A binder for this site on the Clostridiaceae prohead protease must deal with charge and grease side by side. A helix presents basic and acidic side chains around a phenylalanine, and nearby loops and strands add further nonpolar groups and carboxylates. Covering nonpolar surface is generally favorable, but a charge stripped of its water needs a polar partner in return.

The target sequence: MTRKEIFDIVDPIYPCYAIGEHEGECVDPYIVLKFDNQVQSMNNANCGWQFVHVFLYAPLGDITVLDEMLDKAQKPLNEKLEFTGDITPEIIENEKKAYFRRLKYKIPKEVI

The starting binder, a nanobody: DVQLVESGGGLVQAGGSLRLSCAASGFSLSDDNMYWGRQAPGKGREWVSGIFYKTGVAAYASSVKGRFTISRDNAKNTLYLQMNNLKPEDTALYYCARLVVDDDGFYKYWGQGTQVTVSS

Folding the sequences together gives this model.
Amino acid sequence: MTRKEIFDIVDPIYPCYAIGEHEGECVDPYIVLKFDNQVQSMNNANCGWQFVHVFLYAPLGDITVLDEMLDKAQKPLNEKLEFTGDITPEIIENEKKAYFRRLKYKIPKEVI
Amino acid sequence: DVQLVESGGGLVQAGGSLRLSCAASGFSLSDDNMYWGRQAPGKGREWVSGIFYKTGVAAYASSVKGRFTISRDNAKNTLYLQMNNLKPEDTALYYCARLVVDDDGFYKYWGQGTQVTVSS
């Protein structure tokens, strides 16, 4: 599964950014995507994982917006990616004036 | 080479309209998500609108929804932003952008921008 195909899952739902790309305060809901090429090689030299971090930002004032983001993003992501079970609690990001959560997904990464 | 060239900016009175164009070369607009962003003096760049390449579905920042319309002409390889009922707070340098995805990650490739100035 390509990185563009992962973008195709969520970019039609909410504006998507790379780490550090979004500037200013969170006025509208948005997503930050980060790809991690951390290879797990302890027991298998040819196998590893690409981790996909999905960061959800919702404006302060109405936490149900964050709940809606989870619902809309998580369903199509779970259909195409393997959820690791790793999700952060709700966190307030003061610089962004936002509620925030991160979902962690993985896909197999072949190492040659 | 990939290029994005914005045009159509200018000085306009509040309540007026402008249509911005973004001429793309080196890639097809039908293959990538495309965006408009803007940057007011002393502020960070703000996402304004996006268009999803597969379906042409558009999304808008809440500050411009109902006033601005993103569109594209794939035959001319040109992205548009129709801006109506302009306000002084819409004054900014407007950029178009292409989503680029490579082996190391992703980023937006931005044009040079076109200035829009809205006077009261």

All structures and binding outcomes here are computed rather than measured. Residues are numbered sequentially along each chain, not by an antibody scheme. Each mutant is made from, and compared with, the best design so far, called the incumbent.

In the starting model, the binding loops CDR1 and CDR2 meet the target helix between Lys4 and Pro12, while CDR3 reaches from target Arg3 and Phe7 to the neighboring loop and strand.

## Mutant 1

The computed ranking places Y35F + D103G + F106Y far below the incumbent, here the starting design. Binder Tyr35 loses the hydroxyl suited to its hydrogen bond with target Asp11. Binder Phe106 gains one in a largely nonpolar setting of target Phe7, Tyr17, Ala18, Leu33 and Phe35, and Gly103 may loosen a backbone that bonds to target Arg3. The mutant cannot be placed reliably on the target, and any of the three could be responsible.

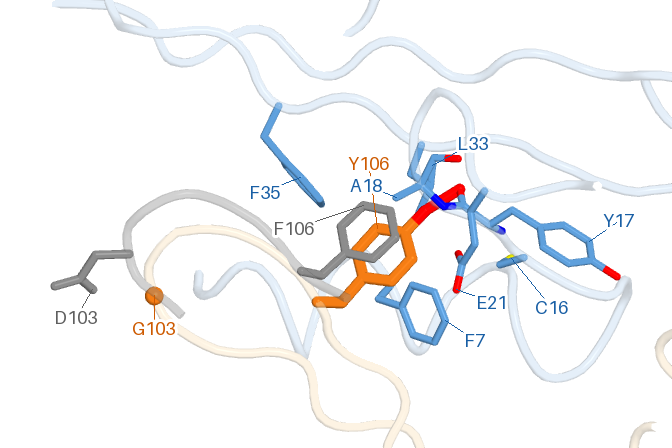
F106Y and D103G, with old side chains gray, new ones orange, and target residues including Phe7, Tyr17 and Phe35 blue. Each close-up shows one of several predicted models, with close polar atoms joined by dashes; the text goes by what most predictions agree on, which may be fewer bonds.

## Mutant 2

Under L99V + G105E + F106L, predicted affinity falls steeply. Binder Leu99 and Phe106 both rest against target Phe7, and both become smaller, while Gly105, which only grazes target Arg3, acquires a charged side chain. Thinner cover over Phe7 is one possible cause, but no dependable model of the complex emerges to support it.

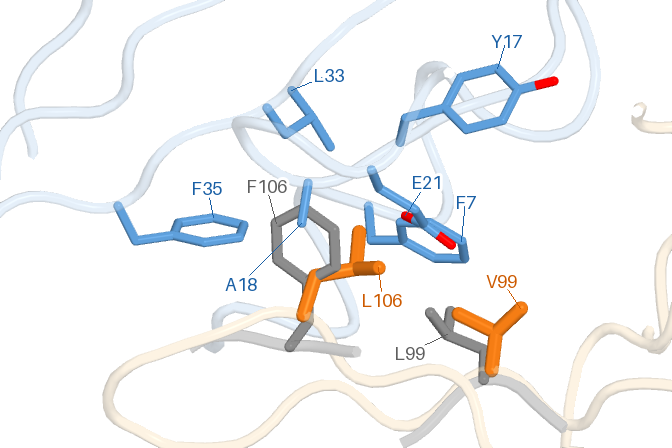
F106L and L99V beside target Phe7, Tyr17, Leu33 and Phe35.

## Mutant 3

Y53D is expected to weaken the complex greatly. In CDR2, Tyr53 lies against target Lys4 and Asp8 and hydrogen-bonds to the latter; with aspartate, the binding geometry becomes uncertain. The replacement probably costs twice, removing a broad ring and bringing a negative charge close to another.

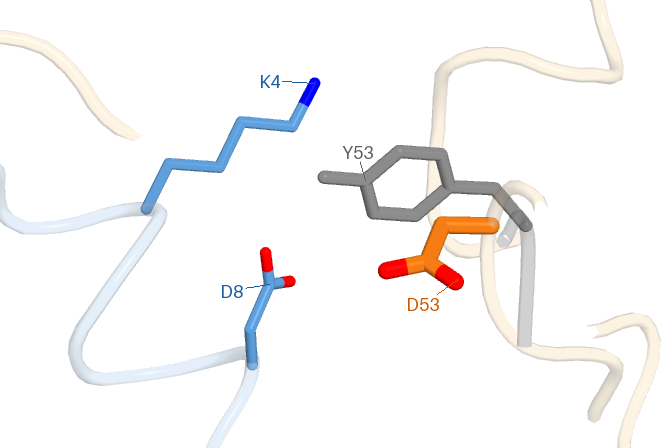
Y53D, laid onto the earlier design's pose, with target Lys4 and Asp8.

## Mutant 4

Compared with the incumbent, Y35T is predicted to reduce affinity sharply. Binder Tyr35 both leans on target Asp11 and hydrogen-bonds to it, and the mutant finds no convincing fit. Threonine also has a hydroxyl, but holds it much closer to the backbone. This single replacement suggests that a donor is useful here only if the side chain can deliver it to the carboxylate.

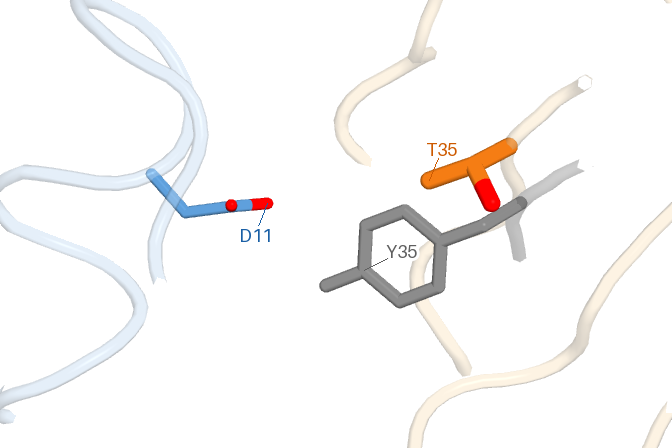
Y35T with target Asp11.

## Mutant 5

The modelled interface after Y35K + D103Q is much less stable. Lysine might in principle replace binder Tyr35's hydrogen bond to target Asp11 with a salt bridge, but no trustworthy arrangement appears. A flexible chain may be a poor substitute for a rigid ring. Binder Asp103 bonds to target Arg3 through backbone, which glutamine retains, though a contribution from that replacement cannot be excluded.

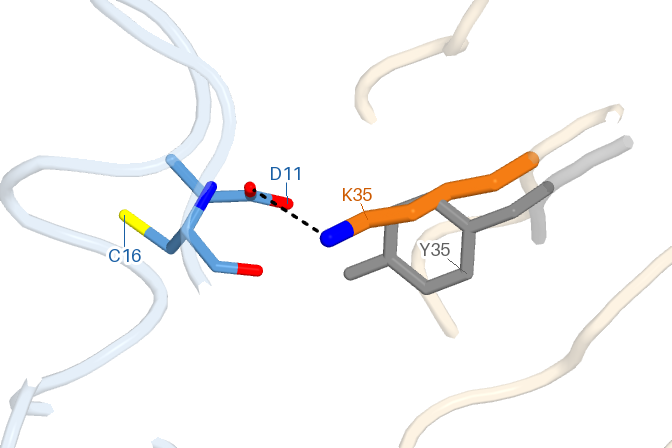
Y35K with target Asp11 and Cys16.

## Mutant 6

K54L is predicted to make a better binder than the incumbent. Binder Lys54 forms a salt bridge with target Asp8, whereas Leu54 simply rests against that residue. Nearby, binder Phe52 shifts its contact from target Asp8 to Asp11. A surface salt bridge often repays little of the cost of desolvating and immobilizing its partners, so a compact nonpolar contact may be worth more here. K54L is carried forward.

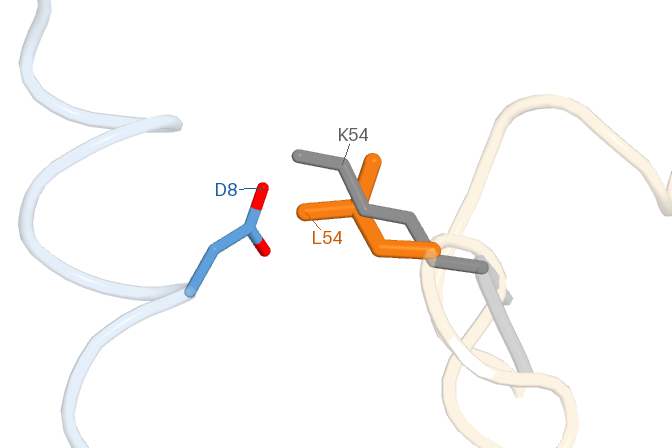
K54L with target Asp8.

## Mutant 7

The calculation ranks L99T + F106H far below the new incumbent. Binder Leu99 and Phe106, both in contact with target Phe7, become more polar, and the binder's position is left unresolved. Threonine and histidine probably cost more to bury against an aromatic ring, although their effects cannot be separated.

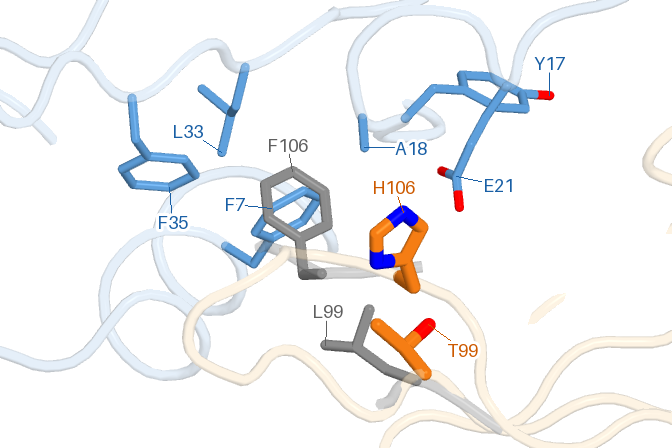
F106H and L99T with target Phe7, Tyr17, Leu33 and Phe35.

## Mutant 8

Under F52V + G105W, computed affinity drops a long way. Binder Phe52 spans target Asp11 and Pro12, and an aromatic face is a good match for a proline ring. Valine may be too short for that role, or tryptophan too bulky where binder Gly105 skims target Arg3. There is no reliable structure to distinguish these explanations.

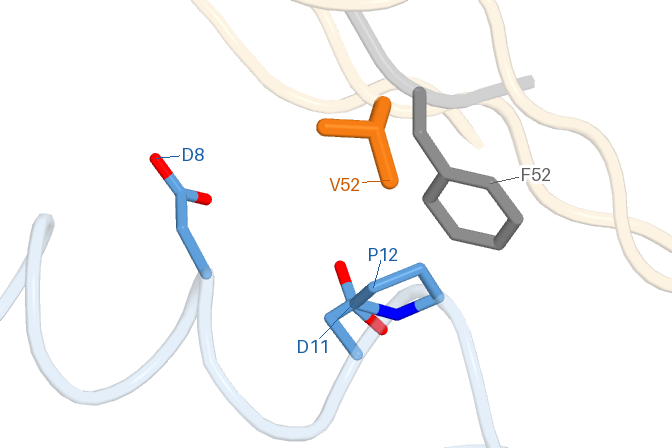
F52V with target Asp8, Asp11 and Pro12.

## Mutant 9

N33D is expected to weaken the complex severely. In the incumbent, binder Asn33 hydrogen-bonds to both Asp8 and Asp11 of the target; the mutant has no well-defined placement. Aspartate has nearly the same shape as asparagine, but exchanges the amide's donor group for a negative charge. The likely result is repulsion from both former partners.

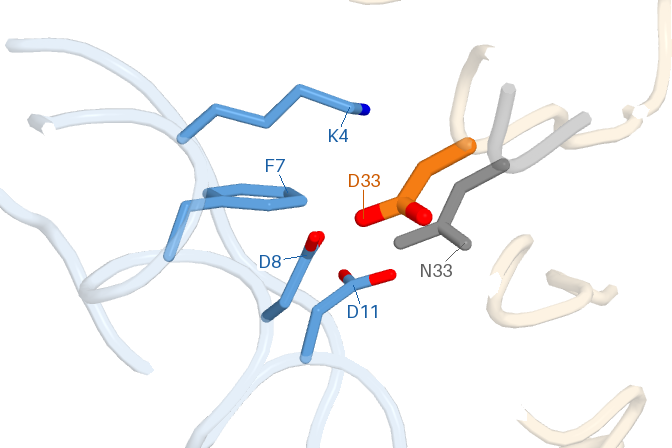
N33D with target Lys4, Phe7, Asp8 and Asp11.

## Mutant 10

Relative to the incumbent, Y35H + L54H + G105W is predicted to cut affinity heavily. Binder Tyr35 on target Asp11 and binder Leu54 on target Asp8 both give way to histidine, which is shorter than the first and more polar than the second. Tryptophan again adds bulk near target Arg3. No credible complex results, and the loss cannot be assigned to one replacement.

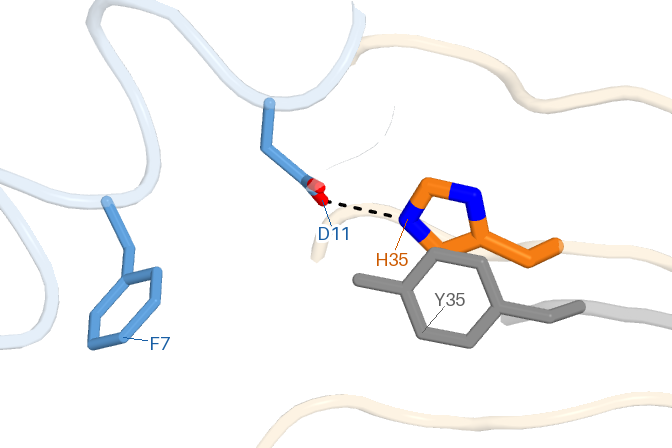
Y35H with target Phe7 and Asp11.

## Mutant 11

After L54E + G105N, the interface is predicted to be less stable. Binder Glu54 does not keep leucine's contact with target Asp8, and binder Tyr53 also stops resting on that residue. Asn105 gives up glycine's faint touch on target Arg3. Repulsion between Glu54 and Asp8 would account for the local withdrawal, though the second replacement may contribute.

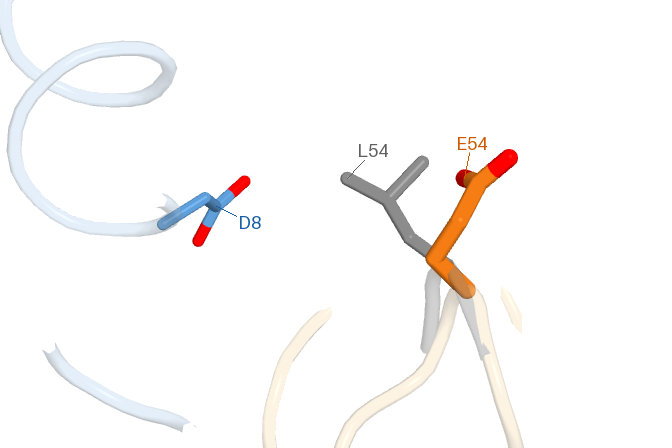
L54E with target Asp8.

## Mutant 12

L29I + D32E + A58T is expected to bind better than the incumbent. Binder positions 29 and 58 make no lasting target contact before or after. Binder Asp32's salt bridge with target Lys4 dwindles to a glancing contact from Glu32, while binder Tyr53 switches from lying against Lys4 to hydrogen-bonding with it. These contacts do not clearly explain the gain. All three replacements pass into the incumbent.

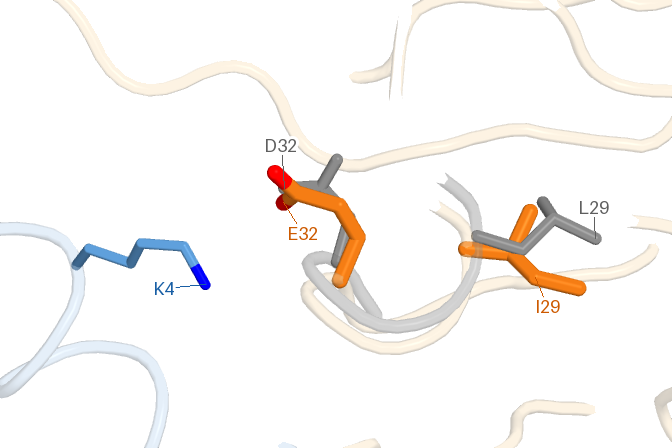
D32E and L29I with target Lys4.

## Mutant 13

The prediction puts E32Y + Y35M + K108R far below the incumbent. Binder Lys108 hydrogen-bonds to the backbone of target Cys16 and forms a salt bridge with Glu21; arginine keeps the charge but changes the donor geometry. Methionine cannot reproduce binder Tyr35's hydrogen bond to target Asp11, and Tyr32 adds bulk near target Lys4. With the complex poorly defined, the Tyr35 loss is a natural suspect, and arginine cannot be judged separately.

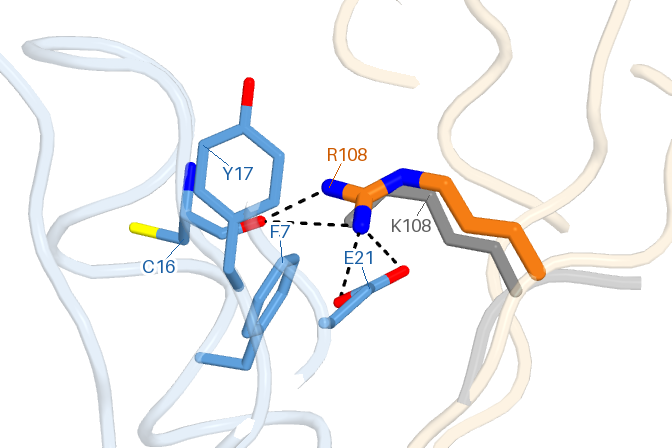
K108R with target Phe7, Cys16, Tyr17 and Glu21.

## Mutant 14

Under E32D + Y53S + G105A, modelled affinity moves sharply downward. Binder Tyr53 hydrogen-bonds to target Lys4 and Asp8, whereas Ser53 merely brushes Lys4. The contact of binder Leu54 with Asp8 and the backbone bond of binder Asp31 to Lys4 also disappear. Asp32 does not recover its earlier salt bridge, and Ala105, like glycine, hardly reaches target Arg3. Loss of the tyrosine is the likeliest cause, consistent with Y53D.

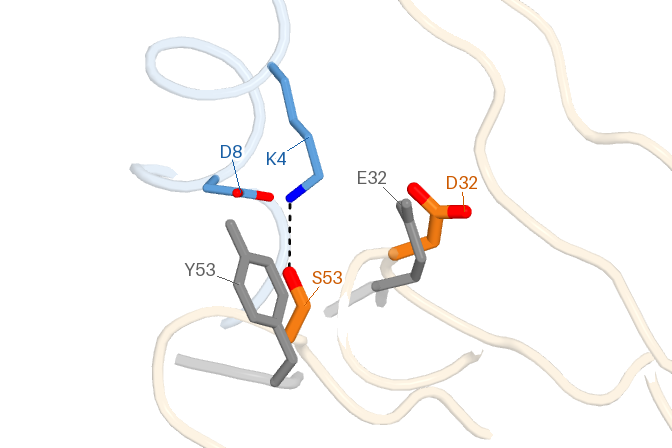
Y53S and E32D with target Lys4 and Asp8.

## Mutant 15

E32L + F52Y + L99K is expected to leave the complex much weaker, despite several new contacts. Binder Tyr52 and Lys99 keep their predecessors' packing and add hydrogen bonds to the target backbone at Asp11 and Cys16, respectively. Binder Arg45 gains a salt bridge with target Glu23, and binder Val101 reaches target Phe7.

Against this, Leu32 has no steady partner, binder Tyr53 and Leu54 stop resting on target Asp8, and binder Asp31 loses its bond to target Lys4. Those losses, and the cost of placing a charge against Phe7, may outweigh the added bonds.

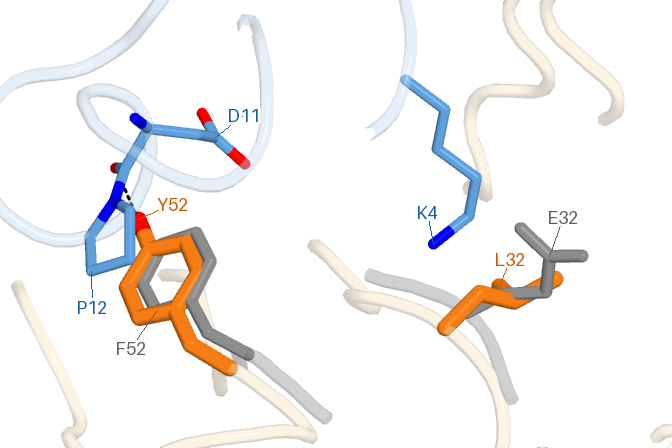
F52Y and E32L with target Lys4, Asp11 and Pro12.

## Mutant 16

Compared with the incumbent, D102Y + F106I is predicted to enhance affinity. The CDR3 contacts reorganize. Ile106 stays on target Phe7 but leaves Tyr17, Ala18, Leu33 and Phe35 for Arg3 and Lys4. Binder Tyr107 settles against target Ala18 and Glu21, and binder Asp104 forms a backbone-to-backbone hydrogen bond with target Phe35.

In exchange, Tyr102 only grazes target Arg3, where aspartate makes a backbone bond; binder Tyr53 releases target Asp8; and binder Asp31 loses its bond to Lys4. The new loop arrangement plausibly repays these losses, but neither replacement can take the credit alone. Both are carried forward.

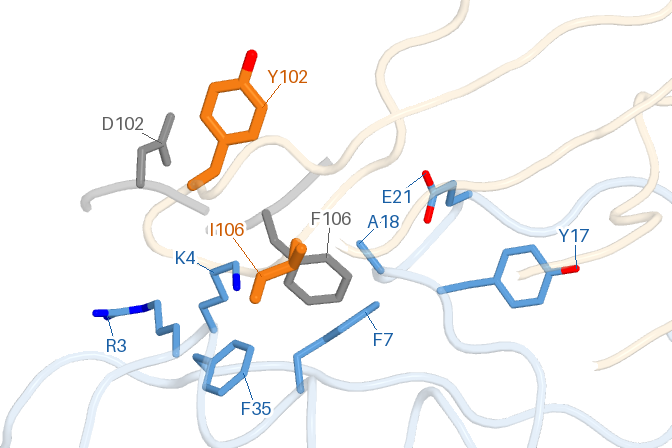
F106I and D102Y with target residues including Arg3, Lys4, Phe7 and Phe35.

## Mutant 17

The computed interface after N33D, now made in the new incumbent, is far less stable. Binder Asn33 still bridges target Asp8 and Asp11, and aspartate again leaves no secure binding mode. The same result in two backgrounds strengthens the inference that these carboxylates need a donor opposite them.

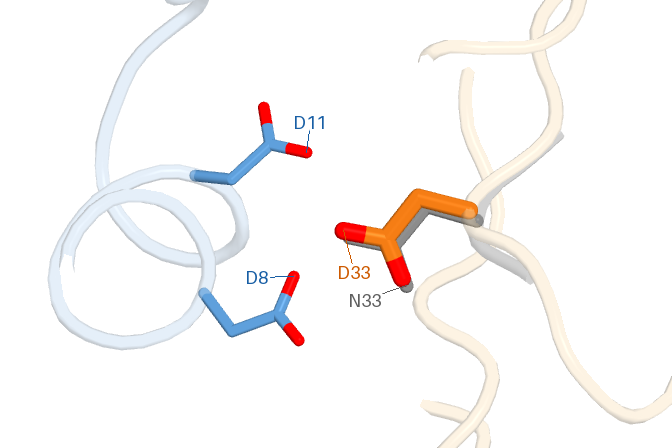
N33D, laid onto the earlier design's pose, with target Asp8 and Asp11.

## Mutant 18

Y35G + L99I is predicted to be a far poorer binder than the incumbent. Glycine removes the whole side chain with which binder Tyr35 engages target Asp11, and isoleucine alters the branching of binder Leu99 against target Phe7. The model gives no firm placement. The first replacement probably dominates, given Y35T, but the second is not tested alone.

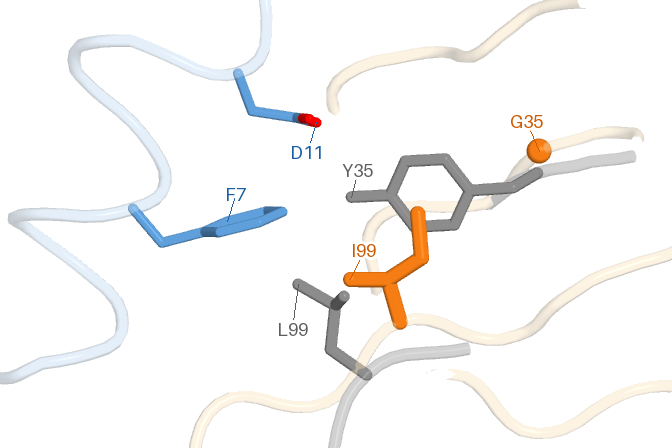
Y35G and L99I with target Phe7 and Asp11.

## What the target asks of a binder

The best design is mutant 16, which differs from the start by L29I + D32E + K54L + A58T + D102Y + F106I. It is predicted to bind far better than the start, and its interface is modelled with confidence.

Its sequence: DVQLVESGGGLVQAGGSLRLSCAASGFSISDENMYWGRQAPGKGREWVSGIFYLTGVTAYASSVKGRFTISRDNAKNTLYLQMNNLKPEDTALYYCARLVVYDDGIYKYWGQGTQVTVSS

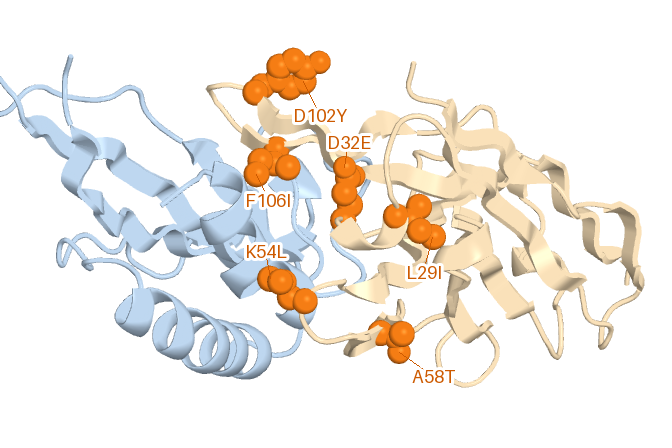
The whole final complex, with the target pale blue, the binder pale orange, and side chains that differ from the start as orange spheres.

Opposite target Asp8 and Asp11, the predictions favor neutral hydrogen-bond donors of suitable reach: asparagine at binder position 33 and tyrosine at 35. Beside them, they favor binder Phe52 over target Asp11 and Pro12, binder Tyr53 bonding to target Lys4, and leucine in preference to lysine at binder position 54. Single replacements support the choices at 33, 35, 53 and 54; evidence elsewhere is less direct.

Around target Phe7, the favored side chains are nonpolar: binder Leu99 and Ile106, the latter tested only with Tyr102. Binder Asp103 and Asp104 supply backbone bonds, Tyr107 covers target Ala18 and Glu21, and Lys108 engages target Cys16 and Glu21. Framework Arg45, Trp47 and Ser62, never varied, meet target Glu23, Pro15 and Asp28, respectively.

The predictions disfavor carboxylates facing the helix's aspartates, shorter substitutes for binder Tyr35 or Tyr53 and, less certainly, polar groups against target Phe7. Every mutant that replaces binder Gly105 also fares worse, though always alongside other changes. An extra salt bridge or hydrogen bond is no assurance of a predicted gain, and is best weighed against the packing it disturbs.